# Mutational analysis of a nanobody against an ArnR1-like winged helix-turn-helix protein

Target, an ArnR1-like winged helix-turn-helix domain-containing protein from a marine sediment metagenome: MAITDFIREAPPISVDAEDAFVDIFRNKQSITKTDLTRAFIDSTGGGAPIRELDEVVHELIEAGLLRSRSAGSETLYTLTPQGVKLHSLLDS

Starting nanobody: QVQLVESGGGLVRTGGSLRLSCAASGSISGILLAKWYRQAPGLQREWIATITVGRLRKYASSVEGRFTGSRENEETVYLYLNNLEPEDTAVYYCEVHLRDDDPSYWGQGTQVTVSS

Here is the predicted structure of the unmutated complex.
């Protein structure tokens, strides 16, 4: 069993969640959690659960592709330089 | 000094399975994204899968549902080829983008042959 087979036994991330990441960050490198949540729902047509968004965000942060910080009562997510590179390679 | 080696190809019967491996030996920063391509005789090279450092995966429609990409570690990715058909016969190539390096790296290719 490959290590990613173990990771895939966690709740699956849908194809729509992958496409939403590309769409959401196409013209920006930062987004608030509120706006990210709205954009995710819009991009997936409401078909993907919010749990998938949380998992994608967690994975991107853990992989060093995204960072978060508090901005008042809001959370701001920003692509790291490696995150910008990954996004560019996915969007091409 | 980074060298990319594909392996795992071979001859299988229709309905069979293979696991292709793409290893970026000498990598310092690790694989950010890997792309798999294939080229059948007389045809142009075709993109078939993208595997990222995270869980994000993309597949060409021709292989979706049958092929699955995975990342073993910082230097190695796999492509699992299931339910193979003769039309899958091709040389399979891996292109790797590293986290901290601008150029991509290509392997030599690994032959997959699916018999009737």
């Amino acid at each position: 069993m490959a290590i990613t087979d173990f990771i895939r036994e966690a709740p699956p991330i849908s194809v729509d969640a992958e496409d939403a990441f590309v769409d959401i960050f196409r013209n920006k490198q930062s987004i608030t959690k509120t706006d990210l949540t709205r954009a995710f729902i819009d991009s997936t047509g409401g078909g993907a659960p919010i749990r998938e968004l949380d998992e994608v965000v967690h994975e991107l942060i853990e992989a060093g592709l995204l960072r978060s910080r508090s901005a008042g009562s809001e959370t701001l997510y920003t692509l790291t330089p490696q995150g910008v590179k990954l996004h560019s390679l996915l969007d091409s | 000094q980074v060298q990319l080696v594909e392996s795992g190809g071979g001859l299988v019967r229709t309905g069979g399975s293979l696991r292709l491996s793409c290893a970026a030996s000498g990598s310092i920063s690790g694989i950010l994204l890997a792309k798999w391509y294939r080229q059948a005789p007389g045809l142009q090279r075709e993109w078939i899968a993208t595997i990222t450092v995270g869980r994000l995966r993309k597949y060409a429609s021709s292989v979706e549902g049958r092929f699955t990409g995975s990342r073993e570690n910082e230097e190695t990715v796999y492509l699992y080829l299931n339910n193979l058909e003769p039309e899958d016969t091709a040389v399979y190539y891996c292109e790797v983008h590293l986290r901290d390096d601008d150029p991509s790296y290509w392997g030599q290719g690994t032959q997959v042959t699916v018999s009737s």

The site was mostly helical, combining hydrophobic target residues (Ile13, Phe21, Val56, Leu60, Leu65, Leu86, Leu89, Leu90) with acidic ones (Glu18, Asp19, Glu55, Glu59) and with Gln82 and Lys85. All structures and binding effects here were computed, and none has been confirmed by experiment. Each variant was compared with its parent, the best design up to that point. Numbering is sequential along each chain, not by an antibody scheme.

## R55V

In CDR2, binder Arg55 formed salt bridges with target Glu55 and Glu59 and a backbone hydrogen bond to Glu59. Predicted affinity for the R55V variant went up, and it became the parent. Val55 packed against target Ile13, Val56 and Glu59, while binder Thr52 gained contact with target Leu90. Nonpolar packing apparently more than repaid the lost salt bridges in this background.

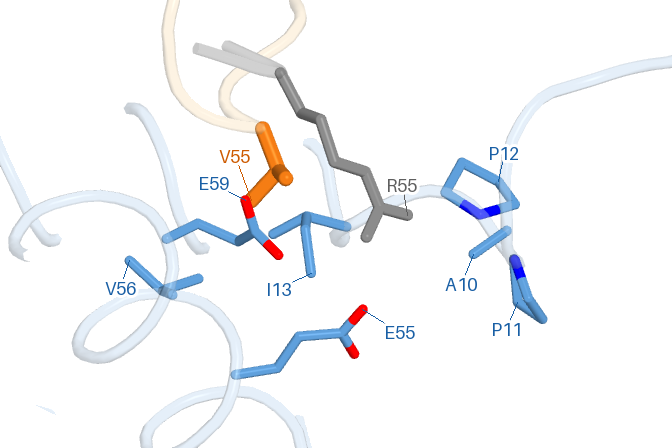
R55V near target Ile13, Val56 and Glu59, with the old side chain gray, the new one orange and target residues blue. Only one of the repeated predictions is pictured each time, with dashes for its possible hydrogen bonds; some don't hold up in repeat predictions, and the text doesn't count them.

## L56V and R99F

Binder Leu56 (CDR2) lay against target Ala17, Glu18 and Phe21, while Arg99 (CDR3) hydrogen-bonded to target Ala63, Gln82 and Lys85. In the L56V/R99F variant, the modelled association was far weaker than in the parent, which was retained. No reliable binding geometry emerged, leaving the cause unresolved.

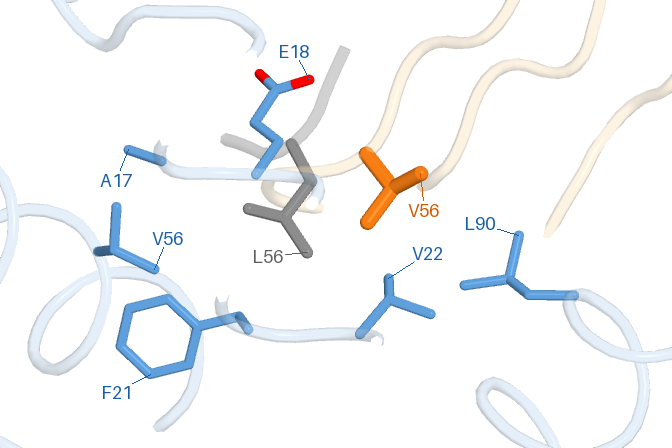
L56V with target Ala17, Glu18 and Phe21.

## L32F, R57K and D101K

Binder Leu32 (CDR1) rested on target Lys85 and Leu86, Arg57 (CDR2) grazed Val15 and Glu18, and the Asp101 backbone (CDR3) bonded to Lys85. The predicted effect of L32F, R57K and D101K was much weaker binding, so they were discarded.

Phe32 additionally reached target Leu65, Gln82 and Leu89, Lys57 remained peripheral, and Lys101 kept the backbone bond. However, binder Thr52 lost target Leu90, and Val53 lost Ala63 and Leu65. The ring may have displaced CDR2, or Lys101 may have been repelled by target Lys85.

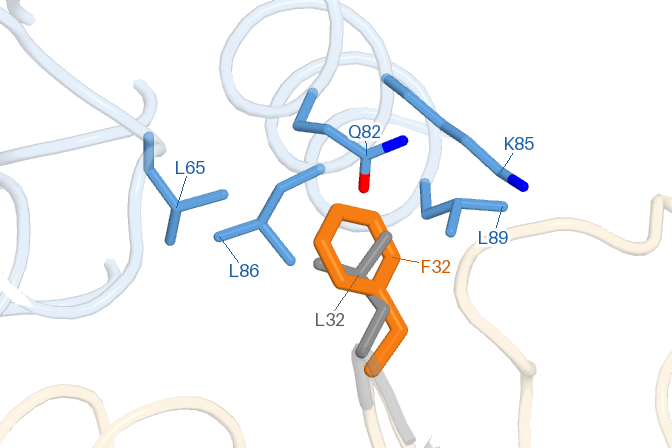
L32F among target Leu65, Gln82, Lys85, Leu86 and Leu89.

## V55R, R99F and D101E

Binder Val55 contacted target Ile13, Val56 and Glu59, Arg99 bonded to Ala63, Gln82 and Lys85, and Asp101 to Lys85. One would expect the V55R/R99F/D101E variant to bind far more weakly than the parent, which stayed in place.

Arg55 regained a salt bridge to target Glu59, and Glu101 kept its backbone bond. Phe99 packed on target Leu65 and Gln82 but made no hydrogen bonds. CDR2 also lost packing on target Glu18, Phe21 and Ala63, suggesting a broad loosening attributable to no single mutation.

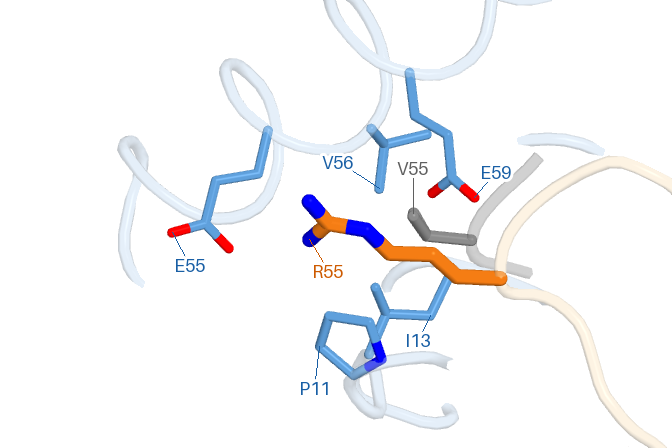
V55R beside target Ile13, Glu55, Val56 and Glu59.

## G54I, L56V and R57H

Within CDR2, binder Gly54 only brushed target Leu65, Leu56 packed on Ala17, Glu18 and Phe21, and Arg57 skimmed Val15 and Glu18. For the G54I/L56V/R57H variant, computed affinity improved, and all three mutations were carried forward.

Ile54 packed against target Glu59 and Leu60, binder Val56 contacted target Glu18, Phe21, Val56 and Leu90, and the His57 backbone bonded to Glu18. Binder Val55 gained a backbone bond to target Glu59, and Lys35 bonded to Leu89 and Ser92, although Leu33 and Val53 lost packing. Together, the mutations probably seated CDR2 better against the hydrophobic surface.

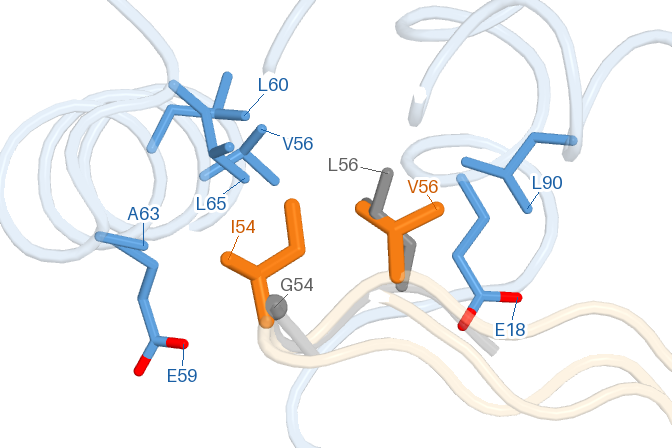
G54I and L56V with target Glu18, Val56, Glu59, Leu60 and Leu90.

## L33A and R99F

Binder Leu33 (CDR1) packed on target Leu86 and Leu89, and Arg99 hydrogen-bonded to Gln82 and the Ala63 backbone. The L33A/R99F variant was predicted to associate more readily than the parent and replaced it.

Ala33 made only marginal contact with target Leu89, and Phe99 packed on Gln82 and bonded to it through the backbone. Binder Lys35 lost its bond to target Leu89, but Ile54 now reached Leu86, perhaps using room vacated by Leu33. L56V and R99F, unfavorable together earlier, now shared an improved design, so their effect evidently depended on context.

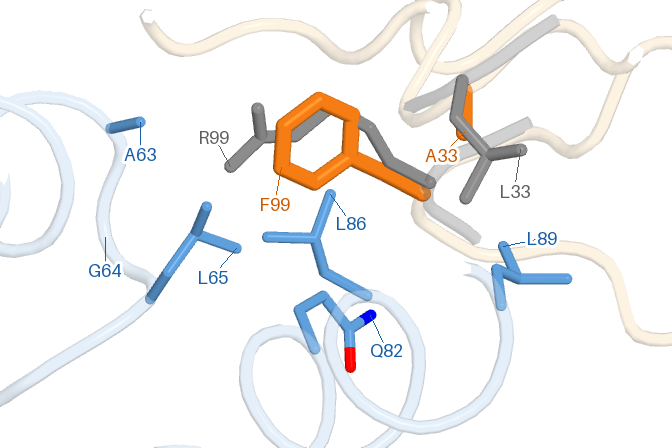
L33A and R99F near target Ala63, Gln82, Leu86 and Leu89.

## H57R, K58R and L98V

Binder His57 and Leu98 (CDR3) made backbone bonds to target Glu18 and Lys85, respectively, while Lys58 (CDR2) paired with Asp19 and packed on Leu90. Predicted affinity for the H57R/K58R/L98V variant went down, and it was not kept.

The new residues preserved these contacts. Binder Asp100 switched from target Gln82 to Lys85, Asp101 lost its bond to Lys85, and Lys35 regained Leu89. The CDR3 rearrangement may have contributed to the decline.

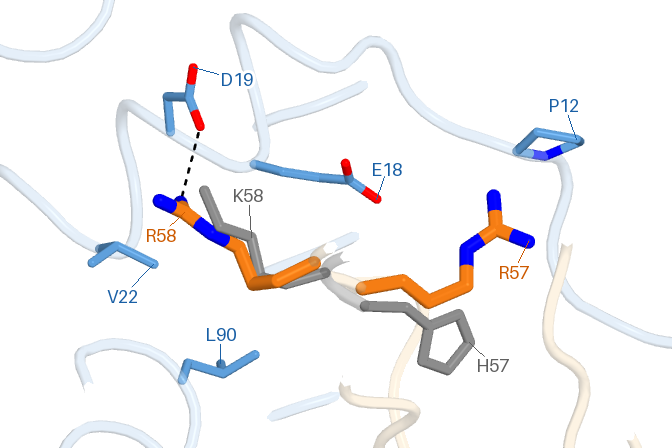
H57R and K58R beside target Glu18, Asp19 and Leu90.

## I54Y, F99Y and D101Y

Binder Ile54 sat against target Glu59, Leu60 and Leu86, Phe99 against Gln82, and Asp101 bonded to Lys85. In the I54Y/F99Y/D101Y variant, the computed interaction was far weaker, and the parent was retained.

Tyr54 exchanged target Glu59 for Leu65, Tyr99 bonded to the Ala63 backbone instead of Gln82, and Tyr101 kept the backbone bond. Binder Leu32, Val55 and Val56 lost interactions with target Leu65, Glu59 and Phe21, respectively. A bulky ring at 54 may have unsettled its neighbors, though it was not tested alone.

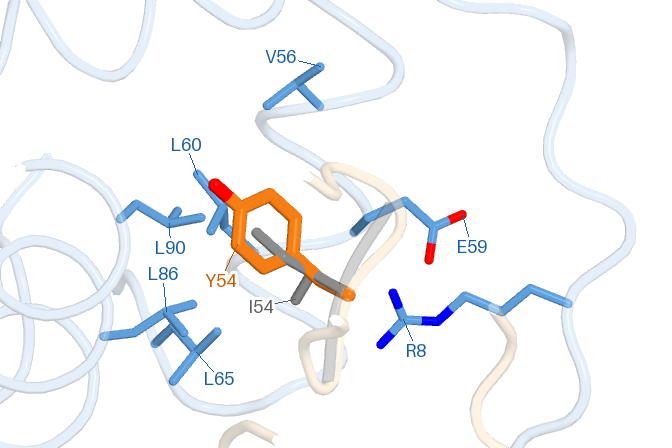
I54Y among target Glu59, Leu60, Leu65 and Leu86.

## I54N and V56I

Binder Ile54 packed on target Glu59, Leu60 and Leu86, and binder Val56 on target Glu18, Phe21, Val56 and Leu90. The expected effect of I54N with V56I was a large loss of binding, and both were dropped.

Ile56 kept the same partners, whereas Asn54 made only glancing contacts. Binder Leu32 again lost target Leu65, and Val55 its bond to Glu59. A polar amide was plausibly a poor match for the leucine-rich surface.

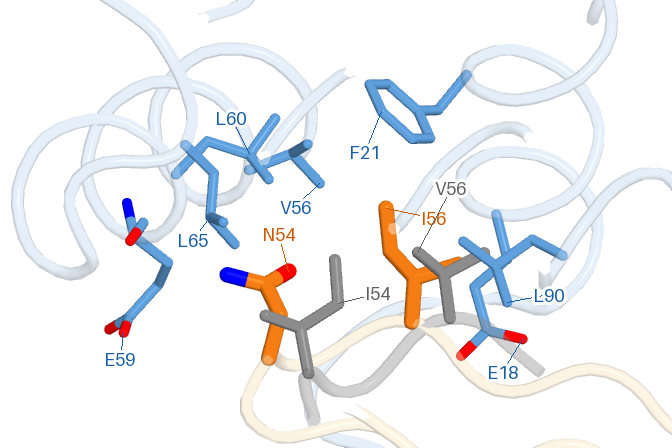
I54N and V56I with target Phe21, Glu59, Leu60 and Leu90.

## K58F and L98W

Binder Lys58 formed a salt bridge with target Asp19 and touched Leu90, while the Leu98 backbone bonded to Lys85. The K58F/L98W variant would be expected to bind less tightly, leaving the parent unchanged.

Phe58 packed on target Glu18, Asp19, Val22 and Leu90, and Trp98 kept the backbone bond. Binder Val56 lost target Phe21 and Leu90, and Asp100 moved from Gln82 to Lys85. The added aromatic packing apparently did not offset these changes and the missing salt bridge.

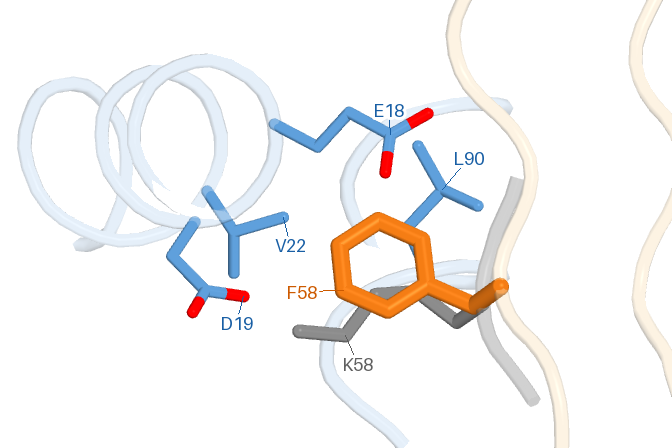
K58F near target Glu18, Asp19, Val22 and Leu90.

## V56I and D101Q

Binder Val56 lay against target Glu18, Phe21, Val56 and Leu90, and the Asp101 backbone bonded to Lys85. For the V56I/D101Q variant, modelled affinity declined, and it was set aside. The contacts were unchanged and did not explain the result. Crowding at 56 or loss of a negative charge near target Lys85 remained possible causes.

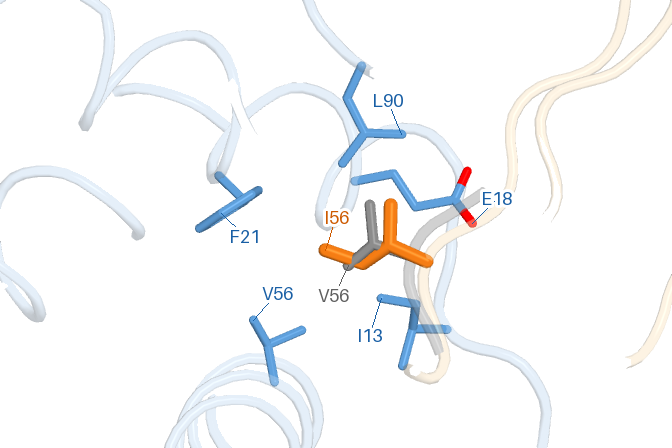
V56I with target Glu18, Phe21, Val56 and Leu90.

## L32D and I54M

Binder Leu32 contacted target Leu65, Lys85 and Leu86, and Ile54 contacted Glu59, Leu60 and Leu86. The L32D/I54M variant was predicted to associate far less readily, so the parent was kept. Its placement on the target was too uncertain to assign contacts. Altering both residues may have undermined their shared packing around target Leu86.

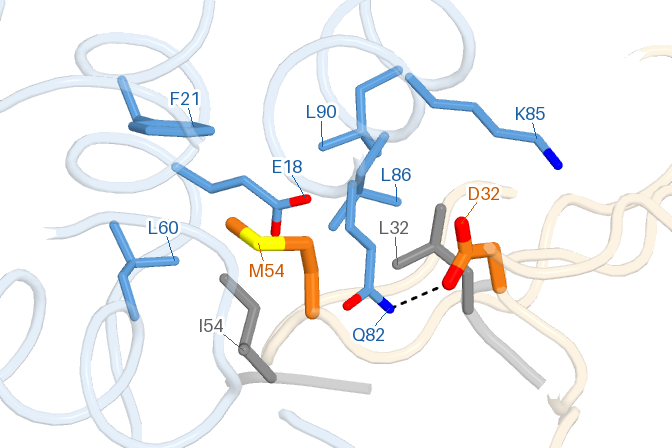
L32D and I54M near target Leu60, Lys85 and Leu86.

## V55R

Binder Val55 now packed on target Ile13, Glu55 and Glu59, with a backbone bond to Glu59. Predicted affinity for the V55R variant stayed about the same, and valine was retained.

Arg55 formed salt bridges with target Glu55 and Glu59 while keeping the Ile13 contact and the backbone bond, but binder Val56 lost target Phe21. These effects may have cancelled, and valine's earlier advantage seemed to depend on the surrounding residues.

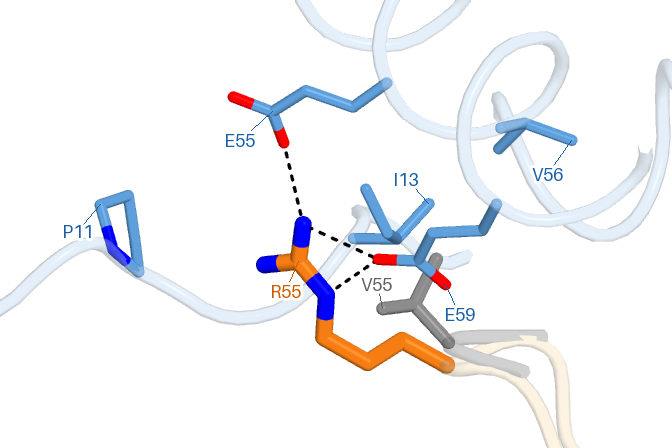
V55R with target Ile13, Glu55 and Glu59.

## T52I and K58Y

In CDR2, binder Thr52 touched target Leu86 and Leu90, and Lys58 engaged Asp19 and Leu90. In the T52I/K58Y variant, the computed association was much weaker, and neither mutation was adopted. No dependable model of the complex was obtained, so crowding near target Leu90 and loss of the Asp19 charge pair were only tentative explanations.

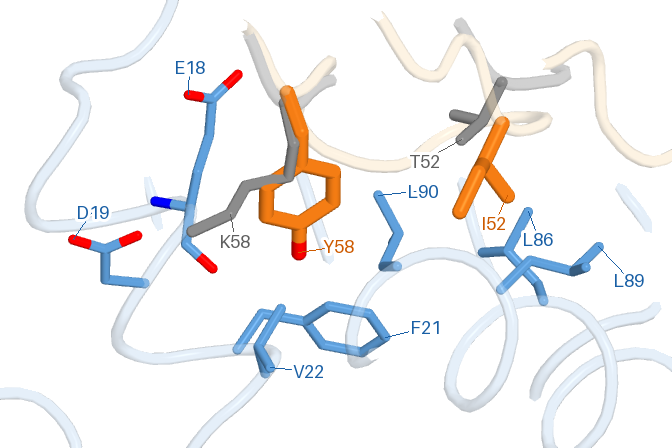
T52I and K58Y laid onto the parent's pose, near target Asp19, Leu86 and Leu90.

## L32D

Binder Leu32 packed on target Leu65, Lys85 and Leu86. The predicted effect of L32D alone was weaker binding, and leucine was kept. Asp32 only grazed target Leu65, Gln82 and Leu86 and formed no salt bridge with Lys85, suggesting that this position needed nonpolar packing. The larger predicted loss with L32D/I54M implied that methionine at 54 had added a penalty of its own.

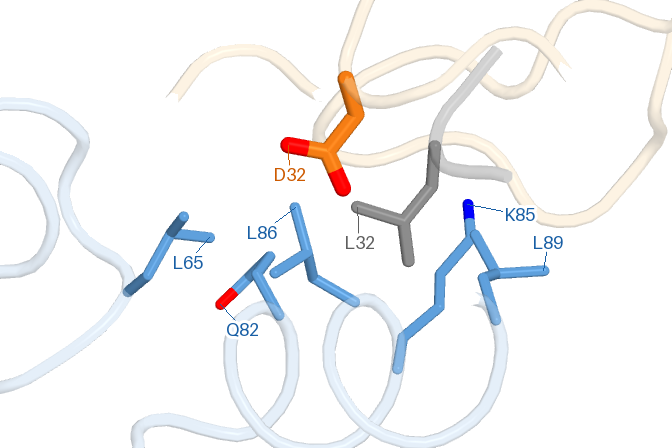
L32D among target Leu65, Gln82, Lys85 and Leu86.

## T50L and H97E

Binder Thr50 (CDR2) lightly touched target Leu89 and Leu90, and His97 (CDR3) packed on Leu89. One would expect the T50L/H97E variant to bind far more weakly than the parent, and it was discarded.

Leu50 packed on both leucines, and Glu97 added a salt bridge with target Lys85. However, binder Lys58 left target Asp19 for the Leu90 and Ser92 backbones, Lys35 lost Ser92, and Asp100 shifted from Gln82 to Lys85. The local gains probably cost more in established polar contacts.

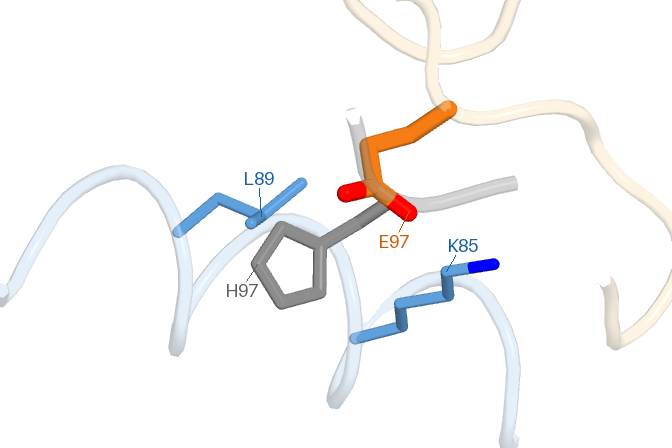
H97E beside target Lys85 and Leu89.

## Final design and target preferences

The best design carried L33A, G54I, R55V, L56V, R57H and R99F. It had a confidently modelled interface and was predicted to bind far more strongly than the starting nanobody.

Final sequence: QVQLVESGGGLVRTGGSLRLSCAASGSISGILAAKWYRQAPGLQREWIATITVIVVHKYASSVEGRFTGSRENEETVYLYLNNLEPEDTAVYYCEVHLFDDDPSYWGQGTQVTVSS

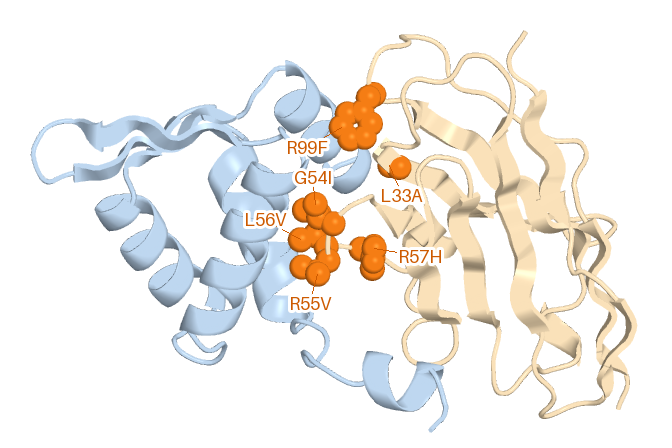
The final complex, with the target pale blue, the binder pale orange and side chains differing from the start as orange spheres.

The predictions favored aliphatic side chains on the target's hydrophobic surface: binder Leu32 on target Leu65 and Leu86, Ile54 on Leu60 and Leu86, and Val56 on Phe21 and Leu90. Position 55 accepted valine or arginine once its neighbors had changed. Around this core, they favored keeping binder Lys58 paired with target Asp19, Lys35 bonded to Ser92, and Phe99 and Asp100 on Gln82. Binder backbone bonds to target Glu18, Glu59 and Lys85 completed the interface.

The predictions disfavored aspartate at binder position 32. Less certainly, because other mutations accompanied them, they disfavored polar or bulkier residues at 54, enlargement at 50, 52 or 56, and replacement of Lys58 or Asp101. New salt bridges or aromatic contacts generally brought no predicted benefit when existing contacts were lost.